Engineer: Let's lay out both chains first. The target is a DUF1289 domain-containing protein from Halomonadaceae.
Target sequence: MRGPVTSPCVGVCSTSVGDTVCRGCQRHLAEIRDWPGYDEVQRAGRMHELDALRERVAGEFLRVTDAARLEAQLQRYRIRYRADQPALSRAVELLRVGRRHIQELSRYGLAAVGEGAELSCERLHEHITLRLLQAAEHRRLSVDDQQ
Starting binder, a 70-residue minibinder: SLRRKRAEFIRLFKAYYRREKAKNPGFEPDSRVFKEAAERFNERFARKNGIDVSQANDFSLYFIMKYLPQ

This is the structural model for those sequences.
């Protein structure tokens, strides 16, 4: 079931113990601390930034080849997503959930490109996760200058 | 205020975590047992304090990131 989400948190399943940025949602510690007090404009703006970050990073490894097929697989795996969330941003969560079960990306409306070529889905997820952490940390340093 | 509610959440969840961890060393943030327990805890806290469950979820994520490694 899809509904409005006031937080991009995918639950308490994060493995971000000791990290400055969350592996699951890419928000940094100060954002998570302050998120409950943000207004709708602040939340929407930061959600857009996170989606753009995910698109940029995932796009180095993946391309969406069939958006309808991706949508069907997101529904099958019961992955919540926002209506305005870009397909590659949605695909990051799909890959995390299905990383040990996906045999062929094409059945999920995806194709591996660039650095993602020849990687298993589990390895693909590991590489994307590392790059997302690096990008999220870089973003954190930029945003902290405004705090 | 949300700052006071976050501080209260952290105090209560820290005590809860220590008790559960003492009973089960496998009570780790990436375990199903932890996730299920935290979900129930967050729902209860949200209800009692008149906040949204997503706000309580963010409090628990903040705890995990800030306090658990210590």
């Amino acid at each position: 079931m899809r509904g409005p989400v006031t937080s991009p948190c995918v639950g308490v399943c994060s493995t971000s113990v000791g990290d400055t940025v969350c592996r699951g949602c890419q928000r940094h510690l100060a954002e998570i601390r302050d998120w409950p007090g943000y207004d709708e404009v602040q939340r929407a703006g930061r959600m857009h930034e996170l989606d753009a970050l995910r698109e940029r990073v995932a796009g180095e490894f993946l391309r969406v080849t069939d958006a309808a097929r991706l949508e069907a697989q997101l529904q099958r795996y019961r992955i919540r997503y926002r209506a305005d969330q870009p397909a590659l941003s949605r695909a990051v969560e799909l890959l995390r959930v299905g990383r040990r079960h996906i045999q062929e990306l094409s059945r999920y409306g995806l194709a591996a490109v660039g650095e993602g070529a020849e990687l298993s889905c589990e390895r693909l997820h590991e590489h994307i996760t590392l790059r997302l952490l690096q990008a999220a940390e870089h973003r954190r340093l930029s945003v902290d200058d405004q705090q | 205020s949300l700052r006071r509610k976050r501080a209260e959440f952290i105090r209560l969840f820290k005590a809860y975590y220590r008790r559960e961890k003492a009973k089960n060393p496998g009570f780790e943030p990436d375990s199903r047992v932890f996730k299920e327990a935290a979900e129930r805890f967050n729902e209860r806290f949200a209800r009692k304090n008149g906040i949204d469950v997503s706000q309580a979820n963010d409090f628990s994520l903040y705890f995990i990131m800030k306090y658990l490694p210590q």
Which part of the target does the binder cover?

Analyst: Two neighbouring stretches. One is a loop region running from about Val5 to Arg27, with small residues, cysteines and exposed backbone. The other is the helical stretch from Leu29 to Pro36, which offers greasy side chains alongside the charged Arg33. Binder helix 3 does most of the work: Met65 sits among target Ser16, Thr20, Val21, Cys22, Leu29 and Ile32, while Asp58 forms a salt bridge with target Arg27. Helix 1 lies near Arg33 and Pro36, and helix 2 touches Val12. All of this, structures and effects alike, is computed by a prediction model, not measured, and real binding may differ.

Engineer: The starting design is the baseline, then. Any predicted binding penalty from lysine in place of Tyr62, on helix 3?

Analyst: Yes, a large predicted penalty, so the baseline stays. Tyr62 rests against target Leu29 and Arg33. With lysine, the model finds no docked arrangement it trusts, so there are no new contacts to read. A likely reason is charge: lysine gives up the aromatic ring and brings a positive charge close to Arg33.

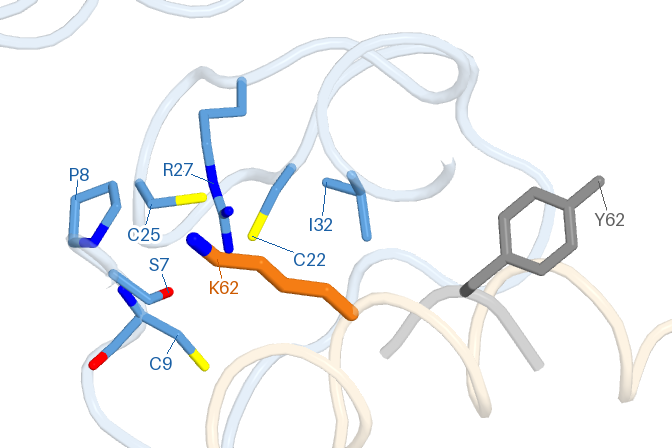
Lysine (orange) in place of binder Tyr62 (gray), laid onto the earlier design's pose, with target residues including Cys9, Arg27 and Ile32 in blue. The close-ups each come from a single predicted structure, whose polar contacts are dashed; a bond that most other predictions lack is treated as absent in the text.

Engineer: Next, three substitutions together: isoleucine for Leu2 on helix 1, tyrosine for Met65 on helix 3, and lysine for Pro69 in the tail loop. Is the variant predicted to be better, worse, or the same as the baseline?

Analyst: Much worse, by prediction, and it is dropped. In the baseline, Leu2 touches target Pro36, Met65 fills its pocket, and Pro69 lies against Val17 and Gly18. None of these contacts can be placed reliably in the variant. Tyrosine's rigid bulk may suit the Met65 pocket poorly, but three changes at once leave the blame unassigned.

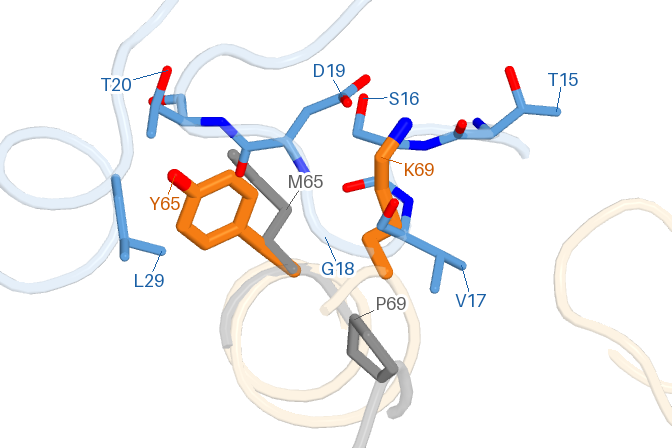
Tyrosine in place of Met65 and lysine in place of Pro69, laid onto the earlier design's pose, near target Ser16, Val17, Gly18 and Thr20.

Engineer: Rate this trio: histidine in place of Lys35 on helix 2, leucine in place of Tyr62, and leucine in place of Pro69. Helps, hurts, or neutral?

Analyst: Hurts, and the predicted loss is large; the baseline is unchanged. Lys35 only grazes target Val12, so it has little contact to lose. Tyr62 and Pro69 have more, against Leu29 and Arg33 and against Val17 and Gly18 respectively. The predicted pose is unreliable again, and the trio can't show which substitution matters.

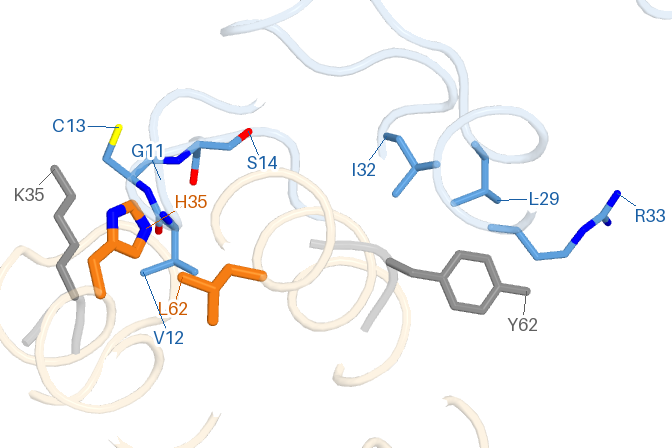
Leucine in place of Tyr62 and histidine in place of Lys35, laid onto the earlier design's pose, near target Val12, Leu29, Ile32 and Arg33.

Engineer: Now a single change: threonine in place of Met65. Is this variant worth synthesizing if my goal is tighter binding?

Analyst: No, it is predicted to bind far worse, and the baseline holds. Met65 reaches six target residues: Ser16, Thr20, Val21, Cys22, Leu29 and Ile32. Threonine is shorter and more polar, so it probably can't fill that space. The model has no trustworthy pose for the variant, and here one substitution is enough to cause that.

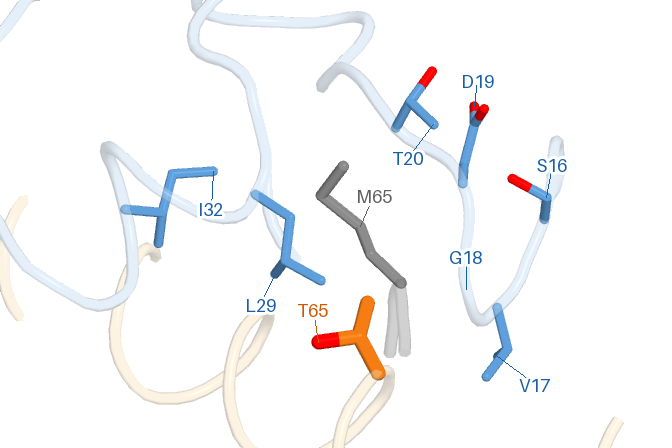
Threonine in place of Met65, near target Ser16, Thr20, Leu29 and Ile32.

Engineer: Gain, loss or no change predicted from leucine in place of Pro69, by itself?

Analyst: Loss, a large one in the predictions, so proline stays in the baseline. Pro69 touches target Val17 and Gly18 from the loop after helix 3. Leucine is also greasy, so lost hydrophobicity doesn't explain the result. Proline's stiffness may matter, but with no dependable pose the contacts can't confirm it.

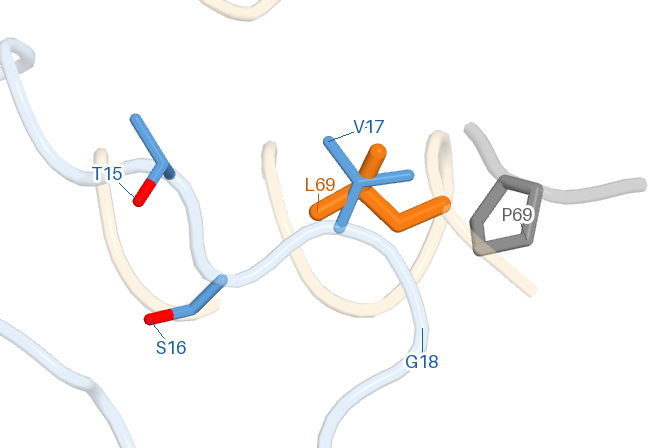
Leucine in place of Pro69, laid onto the earlier design's pose, near target Thr15, Ser16, Val17 and Gly18.

Engineer: Report the expected outcome, relative to the baseline, of arginine for Leu61, lysine for Tyr62 and arginine for Pro69.

Analyst: Likely impaired, and severely, according to the model; nothing is carried forward. Leu61, on helix 3, packs against target Cys22 and Ile32, beside the contacts of Tyr62 and Pro69. The variant puts three positive charges where the baseline has uncharged side chains, near a target surface that already carries Arg27 and Arg33. Repulsion is a plausible cause. The lysine at 62 is already predicted to be damaging alone, and no reliable interface emerges here.

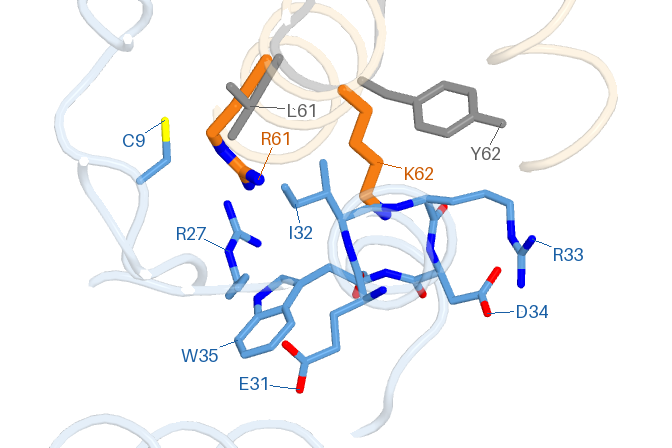
Arginine in place of Leu61 and lysine in place of Tyr62, laid onto the earlier design's pose, near target Arg27, Ile32, Arg33 and Asp34.

Engineer: Any predicted binding penalty from tyrosine for Phe34 on helix 2, with isoleucine for both Leu61 and Met65?

Analyst: Yes, a heavy one in the predictions, and the baseline remains. Phe34 barely meets target Val12, whereas Leu61 and Met65 share the greasy patch around Cys22 and Ile32. Isoleucine is hydrophobic too, so greasiness alone may not be enough; its branched, shorter shape could fill the Met65 pocket badly. That is only a suggestion, since the pose is unreliable and the changes come together.

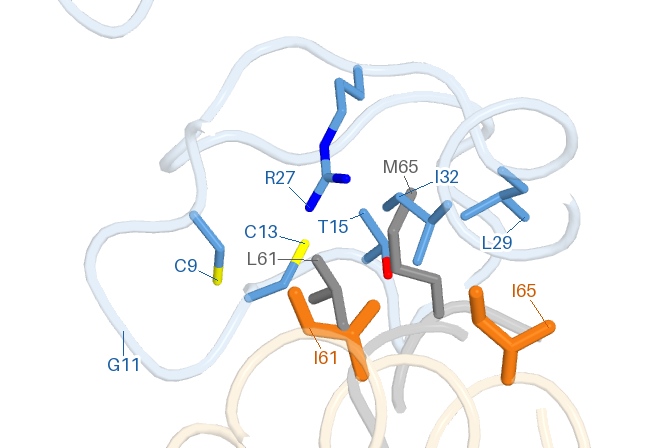
Isoleucine in place of Met65 and of Leu61, near target Cys9, Cys13, Leu29 and Ile32.

Engineer: Take phenylalanine for Leu2, aspartate for Ser54 at the start of helix 3, and glutamine for Leu61. Is that variant predicted to be better, worse, or the same as the baseline?

Analyst: Better, by a wide predicted margin, and all three substitutions are carried into a new baseline. Phe2 covers target Gly37 as well as Pro36. Asp54 trades serine's hydrogen bond to Thr6 for a salt bridge with Arg80 and contact with Ser7. Gln61 keeps Cys22 and Ile32, and adds a hydrogen bond to the backbone of Cys13. Elsewhere, Phe34 now packs on Ser14 and the backbone of Pro29 bonds to it. The added contacts fit the gain, but don't divide the credit.

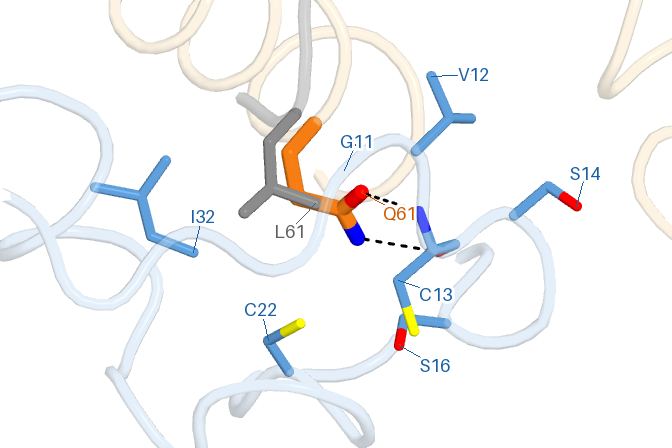
Glutamine in place of Leu61, near target Val12, Cys13, Cys22 and Ile32.

Engineer: On that new baseline, rate arginine in place of Met65: helps, hurts, or neutral?

Analyst: Hurts, with a large predicted drop, so methionine stays. Arginine is long enough to reach into the pocket, but it carries a charge into a space lined by Val21, Cys22, Leu29 and Ile32. That mismatch probably counts against it. The model can't settle the variant's interface, even with the stronger baseline around it.

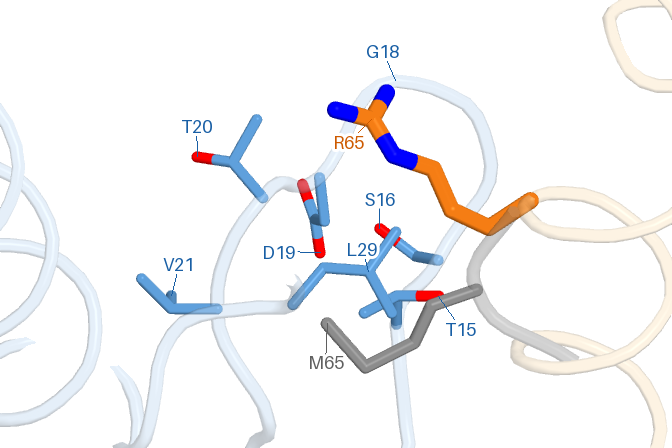
Arginine in place of Met65, near target Ser16, Asp19, Thr20 and Leu29.

Engineer: What about putting serine back in place of Asp54? Is that variant worth synthesizing if my goal is tighter binding?

Analyst: Probably not; predicted binding looks about the same, and the baseline keeps Asp54. Serine gives up the salt bridge with target Arg80 and the contact with Ser7, but regains the hydrogen bond to Thr6. Pro69 also picks up Val17. These exchanges may roughly cancel. It follows that Asp54 is unlikely to be the main source of the earlier predicted gain.

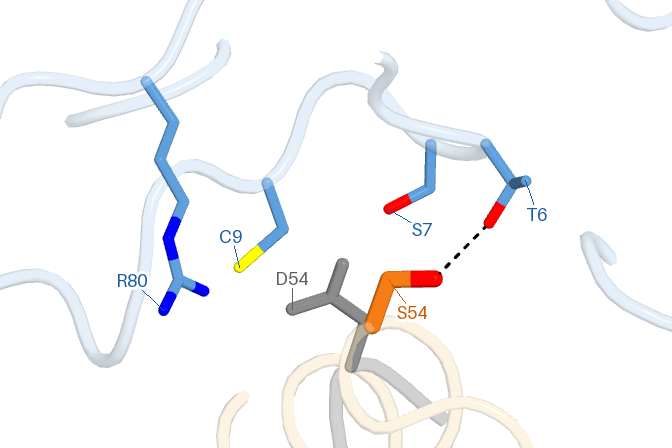
Serine in place of Asp54, near target Thr6, Ser7, Cys9 and Arg80.

Engineer: Gain, loss or no change predicted from tyrosine for Arg6 on helix 1, histidine for Lys35, and methionine for Leu68 in the tail loop?

Analyst: Loss, and a large predicted one; the baseline is kept. Arg6 hydrogen-bonds to the backbone of target Arg33, and Tyr6 finds no lasting partner. Lys35 bonds to the backbone of Val12, which His35 replaces with packing on Val12 and Ser14. Met68 gains firmer contact with Val17. Gln55 and Lys66 also lose their touches on Pro36 and Leu29. The missing bond at position 6 may contribute, but the trio doesn't isolate it.

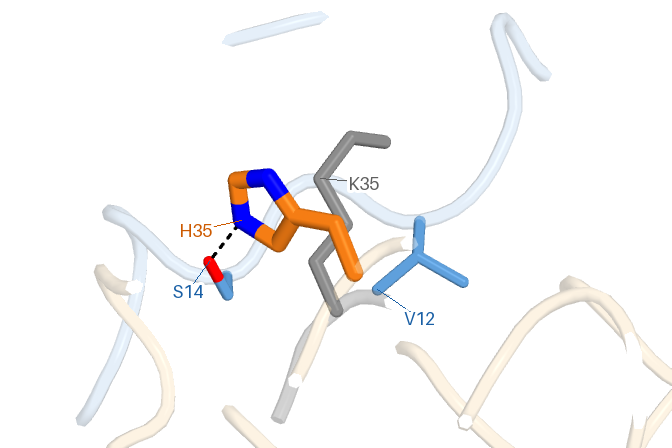
Histidine in place of Lys35, near target Val12 and Ser14.

Engineer: Stay at position 6. Report the expected outcome of glutamine in place of Arg6, relative to the baseline.

Analyst: Likely improved, a plain gain in the predictions, so Gln6 joins the baseline. Glutamine keeps the hydrogen bond to the backbone of target Arg33 without arginine's positive charge, which probably eases repulsion there. Nearby, Arg3 now forms a salt bridge with target Asp34, though it also sits close to Arg33. Small contacts from Asn57 to Cys9 and from Asp58 to Ile32 disappear, apparently at little cost.

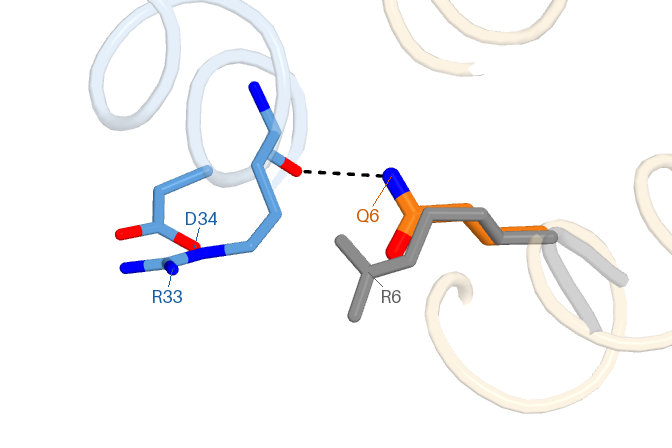
Glutamine in place of Arg6, near target Arg33 and Asp34.

Engineer: Any predicted binding penalty from phenylalanine in place of Glu39, on helix 2?

Analyst: None, and no bonus either: the prediction is about level, and the baseline keeps Glu39. Glu39 packs on target Val12, while phenylalanine hardly meets it. Lys35 also loses its hydrogen bond to the backbone of Val12. Since the predicted outcome doesn't move, these contacts at the edge of helix 2 seem to carry little weight.

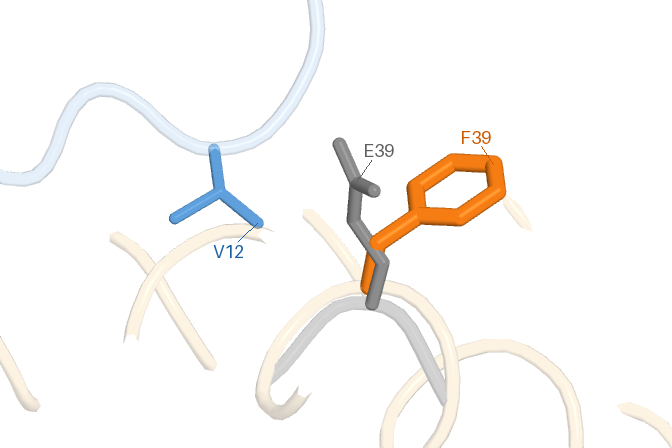
Phenylalanine in place of Glu39, near target Val12.

Engineer: Back to helix 1, with alanine in place of Gln6. Is that variant predicted to be better, worse, or the same as the baseline?

Analyst: Worse, plainly though not drastically, in the model's view; Gln6 stays. Alanine is too short and has no polar group to replace the hydrogen bond to the backbone of target Arg33, which is the likeliest reason. Lys35 loses its bond to Val12 as well, but that same loss came without a predicted penalty in the Glu39 variant.

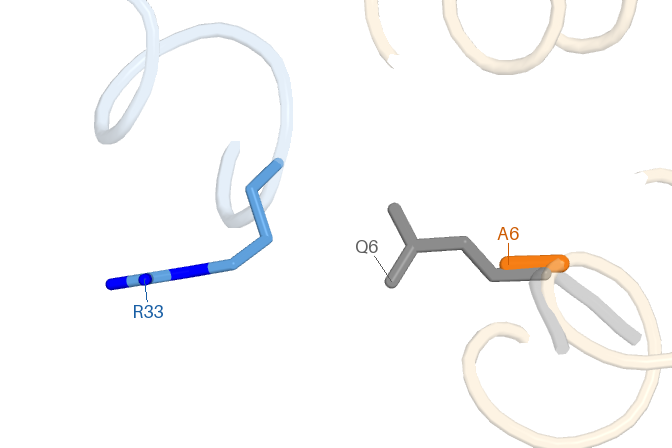
Alanine in place of Gln6, near target Arg33.

Engineer: Rate threonine for Phe2, isoleucine for Glu39 and threonine for Met65, made together: helps, hurts, or neutral?

Analyst: Hurts, very strongly in the predictions, and the baseline is retained. Phe2 covers Pro36 and Gly37, Glu39 touches Val12, and Met65 fills its pocket while its backbone bonds to that of target Gly18. Threonine at 65 is predicted to be damaging alone in the starting design, so it may well dominate here. The interface can't be modelled with confidence, leaving the other two shares unknown.

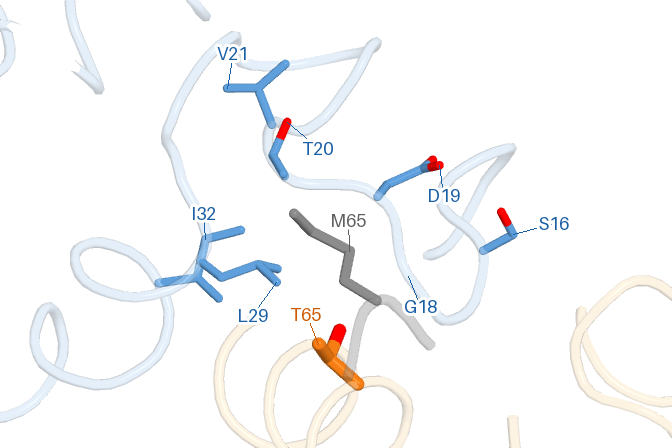
Threonine in place of Met65 in the triple variant, near target Ser16, Thr20, Leu29 and Ile32.

Engineer: Now tyrosine for Phe34, leucine for Asp58 and arginine for Met65. Is this variant worth synthesizing if my goal is tighter binding?

Analyst: No, it is predicted to bind much worse, so the baseline doesn't change. Phe34 packs on target Ser14, and Asp58 pairs with Arg27 and hydrogen-bonds to Ser7. Leucine can make neither polar contact, and arginine at 65 is already predicted to be harmful alone. Both probably hurt, but no firm pose is available to separate them.

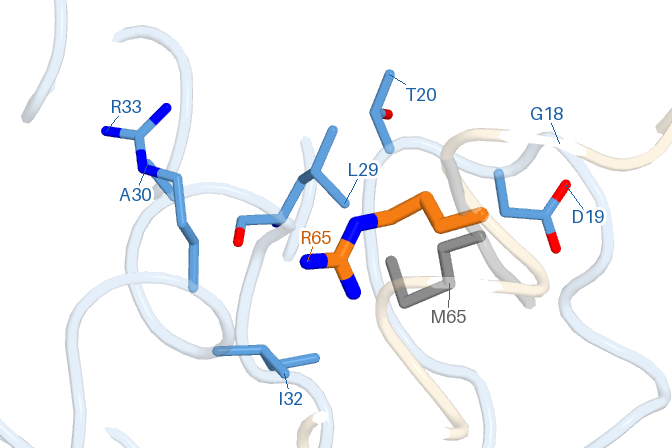
Arginine in place of Met65 in the triple variant, laid onto the earlier design's pose, near target Gly18, Asp19, Leu29 and Ile32.

Engineer: Gain, loss or no change predicted from leucine for Lys35, leucine for Gln61 and isoleucine for Lys66, all three helical?

Analyst: Loss, of moderate size in the predictions, and none of them is adopted. Leu35 and Leu61 each forfeit a hydrogen bond to target backbone, at Val12 and Cys13 respectively. Leu61 still packs on Cys22 and Ile32, and Ile66 still touches Leu29 as lysine does. Glu39 drops its contact with Val12. Lost polar contacts are the likely theme, with no single culprit shown.

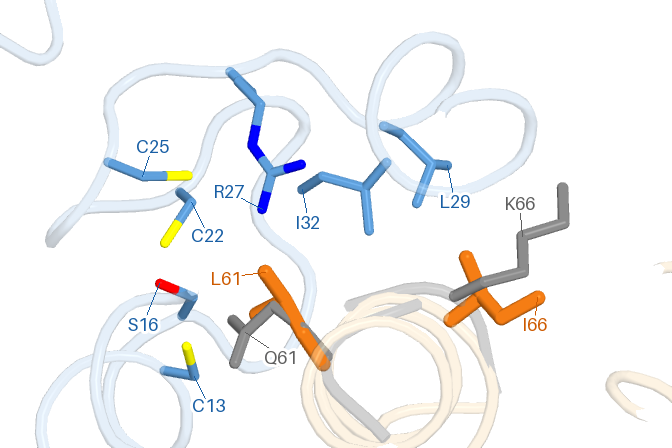
Leucine in place of Gln61 and isoleucine in place of Lys66, near target Cys13, Cys22, Leu29 and Ile32.

Engineer: Report the expected outcome of leucine in place of Phe2, relative to the baseline.

Analyst: Likely impaired, and by a large predicted margin, so Phe2 remains. Leucine still reaches target Pro36 but misses Gly37, and Phe59 moves onto Pro36 without making up the difference. The broader aromatic ring probably suits this patch better. The contact change looks small for so large an effect, so the explanation is partial.

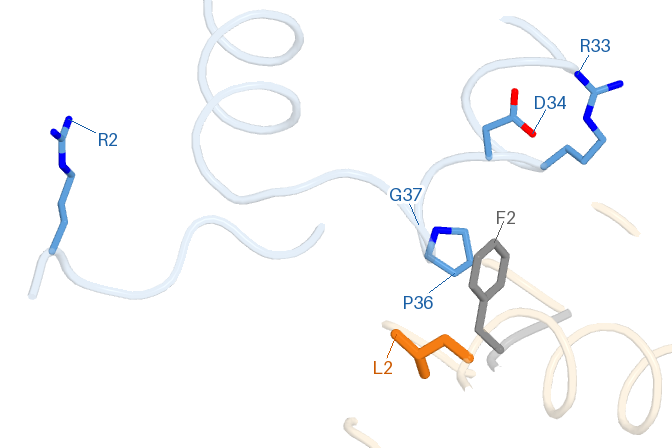
Leucine in place of Phe2, near target Arg33, Asp34, Pro36 and Gly37.

Engineer: Any predicted binding penalty from tyrosine for Phe34, tryptophan for Asp52 in the loop before helix 3, and tyrosine for Asp54?

Analyst: Yes, a severe one by prediction, and the baseline stands. Trp52 and Tyr54 both gain target Pro4, and Tyr54 also meets Ser7, but the salt bridge from Asp54 to Arg80 is gone. Tyr34 swaps Ser14 for a faint touch on Val12. Pro29, Lys35 and Glu39 lose contacts with the Val12 to Ser14 stretch. The new aromatic contacts evidently don't compensate, though which substitution disturbs the interface is unclear.

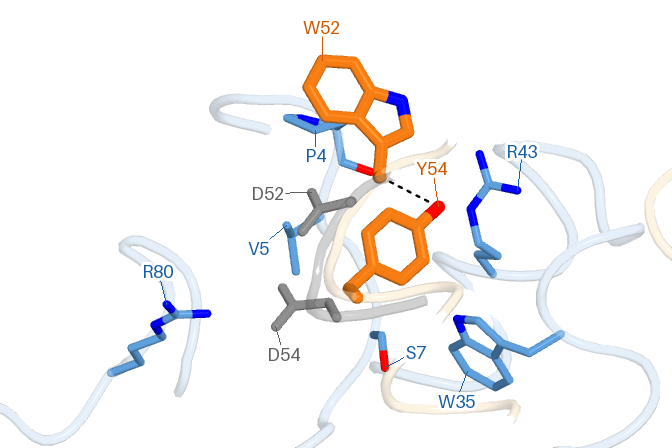
Tyrosine in place of Asp54 and tryptophan in place of Asp52, near target Pro4, Ser7, Trp35 and Arg80.

Engineer: Which design comes out best overall?

Analyst: The baseline carrying Phe2, Gln6, Asp54 and Gln61. It is predicted to be far better than the starting design, with a confidently modelled interface.
Best design: SFRRKQAEFIRLFKAYYRREKAKNPGFEPDSRVFKEAAERFNERFARKNGIDVDQANDFSQYFIMKYLPQ

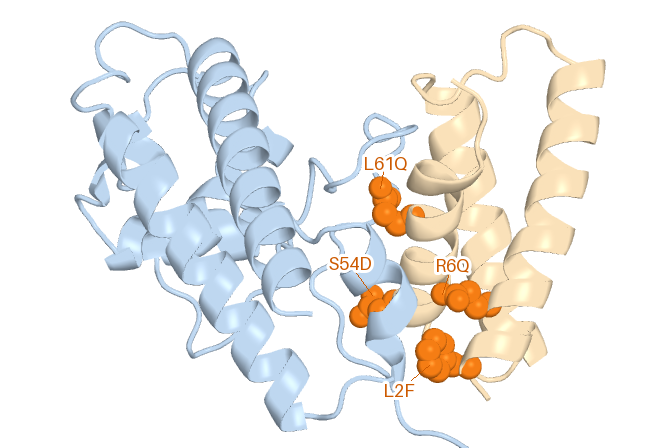
The whole final complex, with the target in pale blue, the binder in pale orange, and the side chains that differ from the start as orange spheres.

Engineer: So what does this target want from a binder?

Analyst: Above all, the predictions favor methionine at 65, a long, flexible, uncharged side chain for the pocket between Ser16 and Ile32. Threonine and arginine both fail there alone; tyrosine and isoleucine fail only in combinations, so the case against them is weaker. At 62, keep the aromatic tyrosine against Leu29 and Arg33 and avoid lysine. At 2, phenylalanine is favored over leucine for covering Pro36 and Gly37.

Position 6 wants a side chain that is polar, uncharged and long enough to bond to the backbone of Arg33: glutamine is favored over both arginine and alanine. Glutamine at 61 looks useful for reaching the backbone of Cys13 while still packing on Cys22 and Ile32, but it was never tested alone. Asp58 is worth keeping for Arg27 and Ser7, with the same doubt. Keep Pro69 too, although its only solo test was in the starting design.

There is more freedom at 54, where serine and aspartate are predicted to be about equal, and at 39, where phenylalanine is tolerated. In general, avoid adding positive charge near Arg27 and Arg33, and don't expect extra greasy or aromatic contacts at the rim to make up for a disturbed core.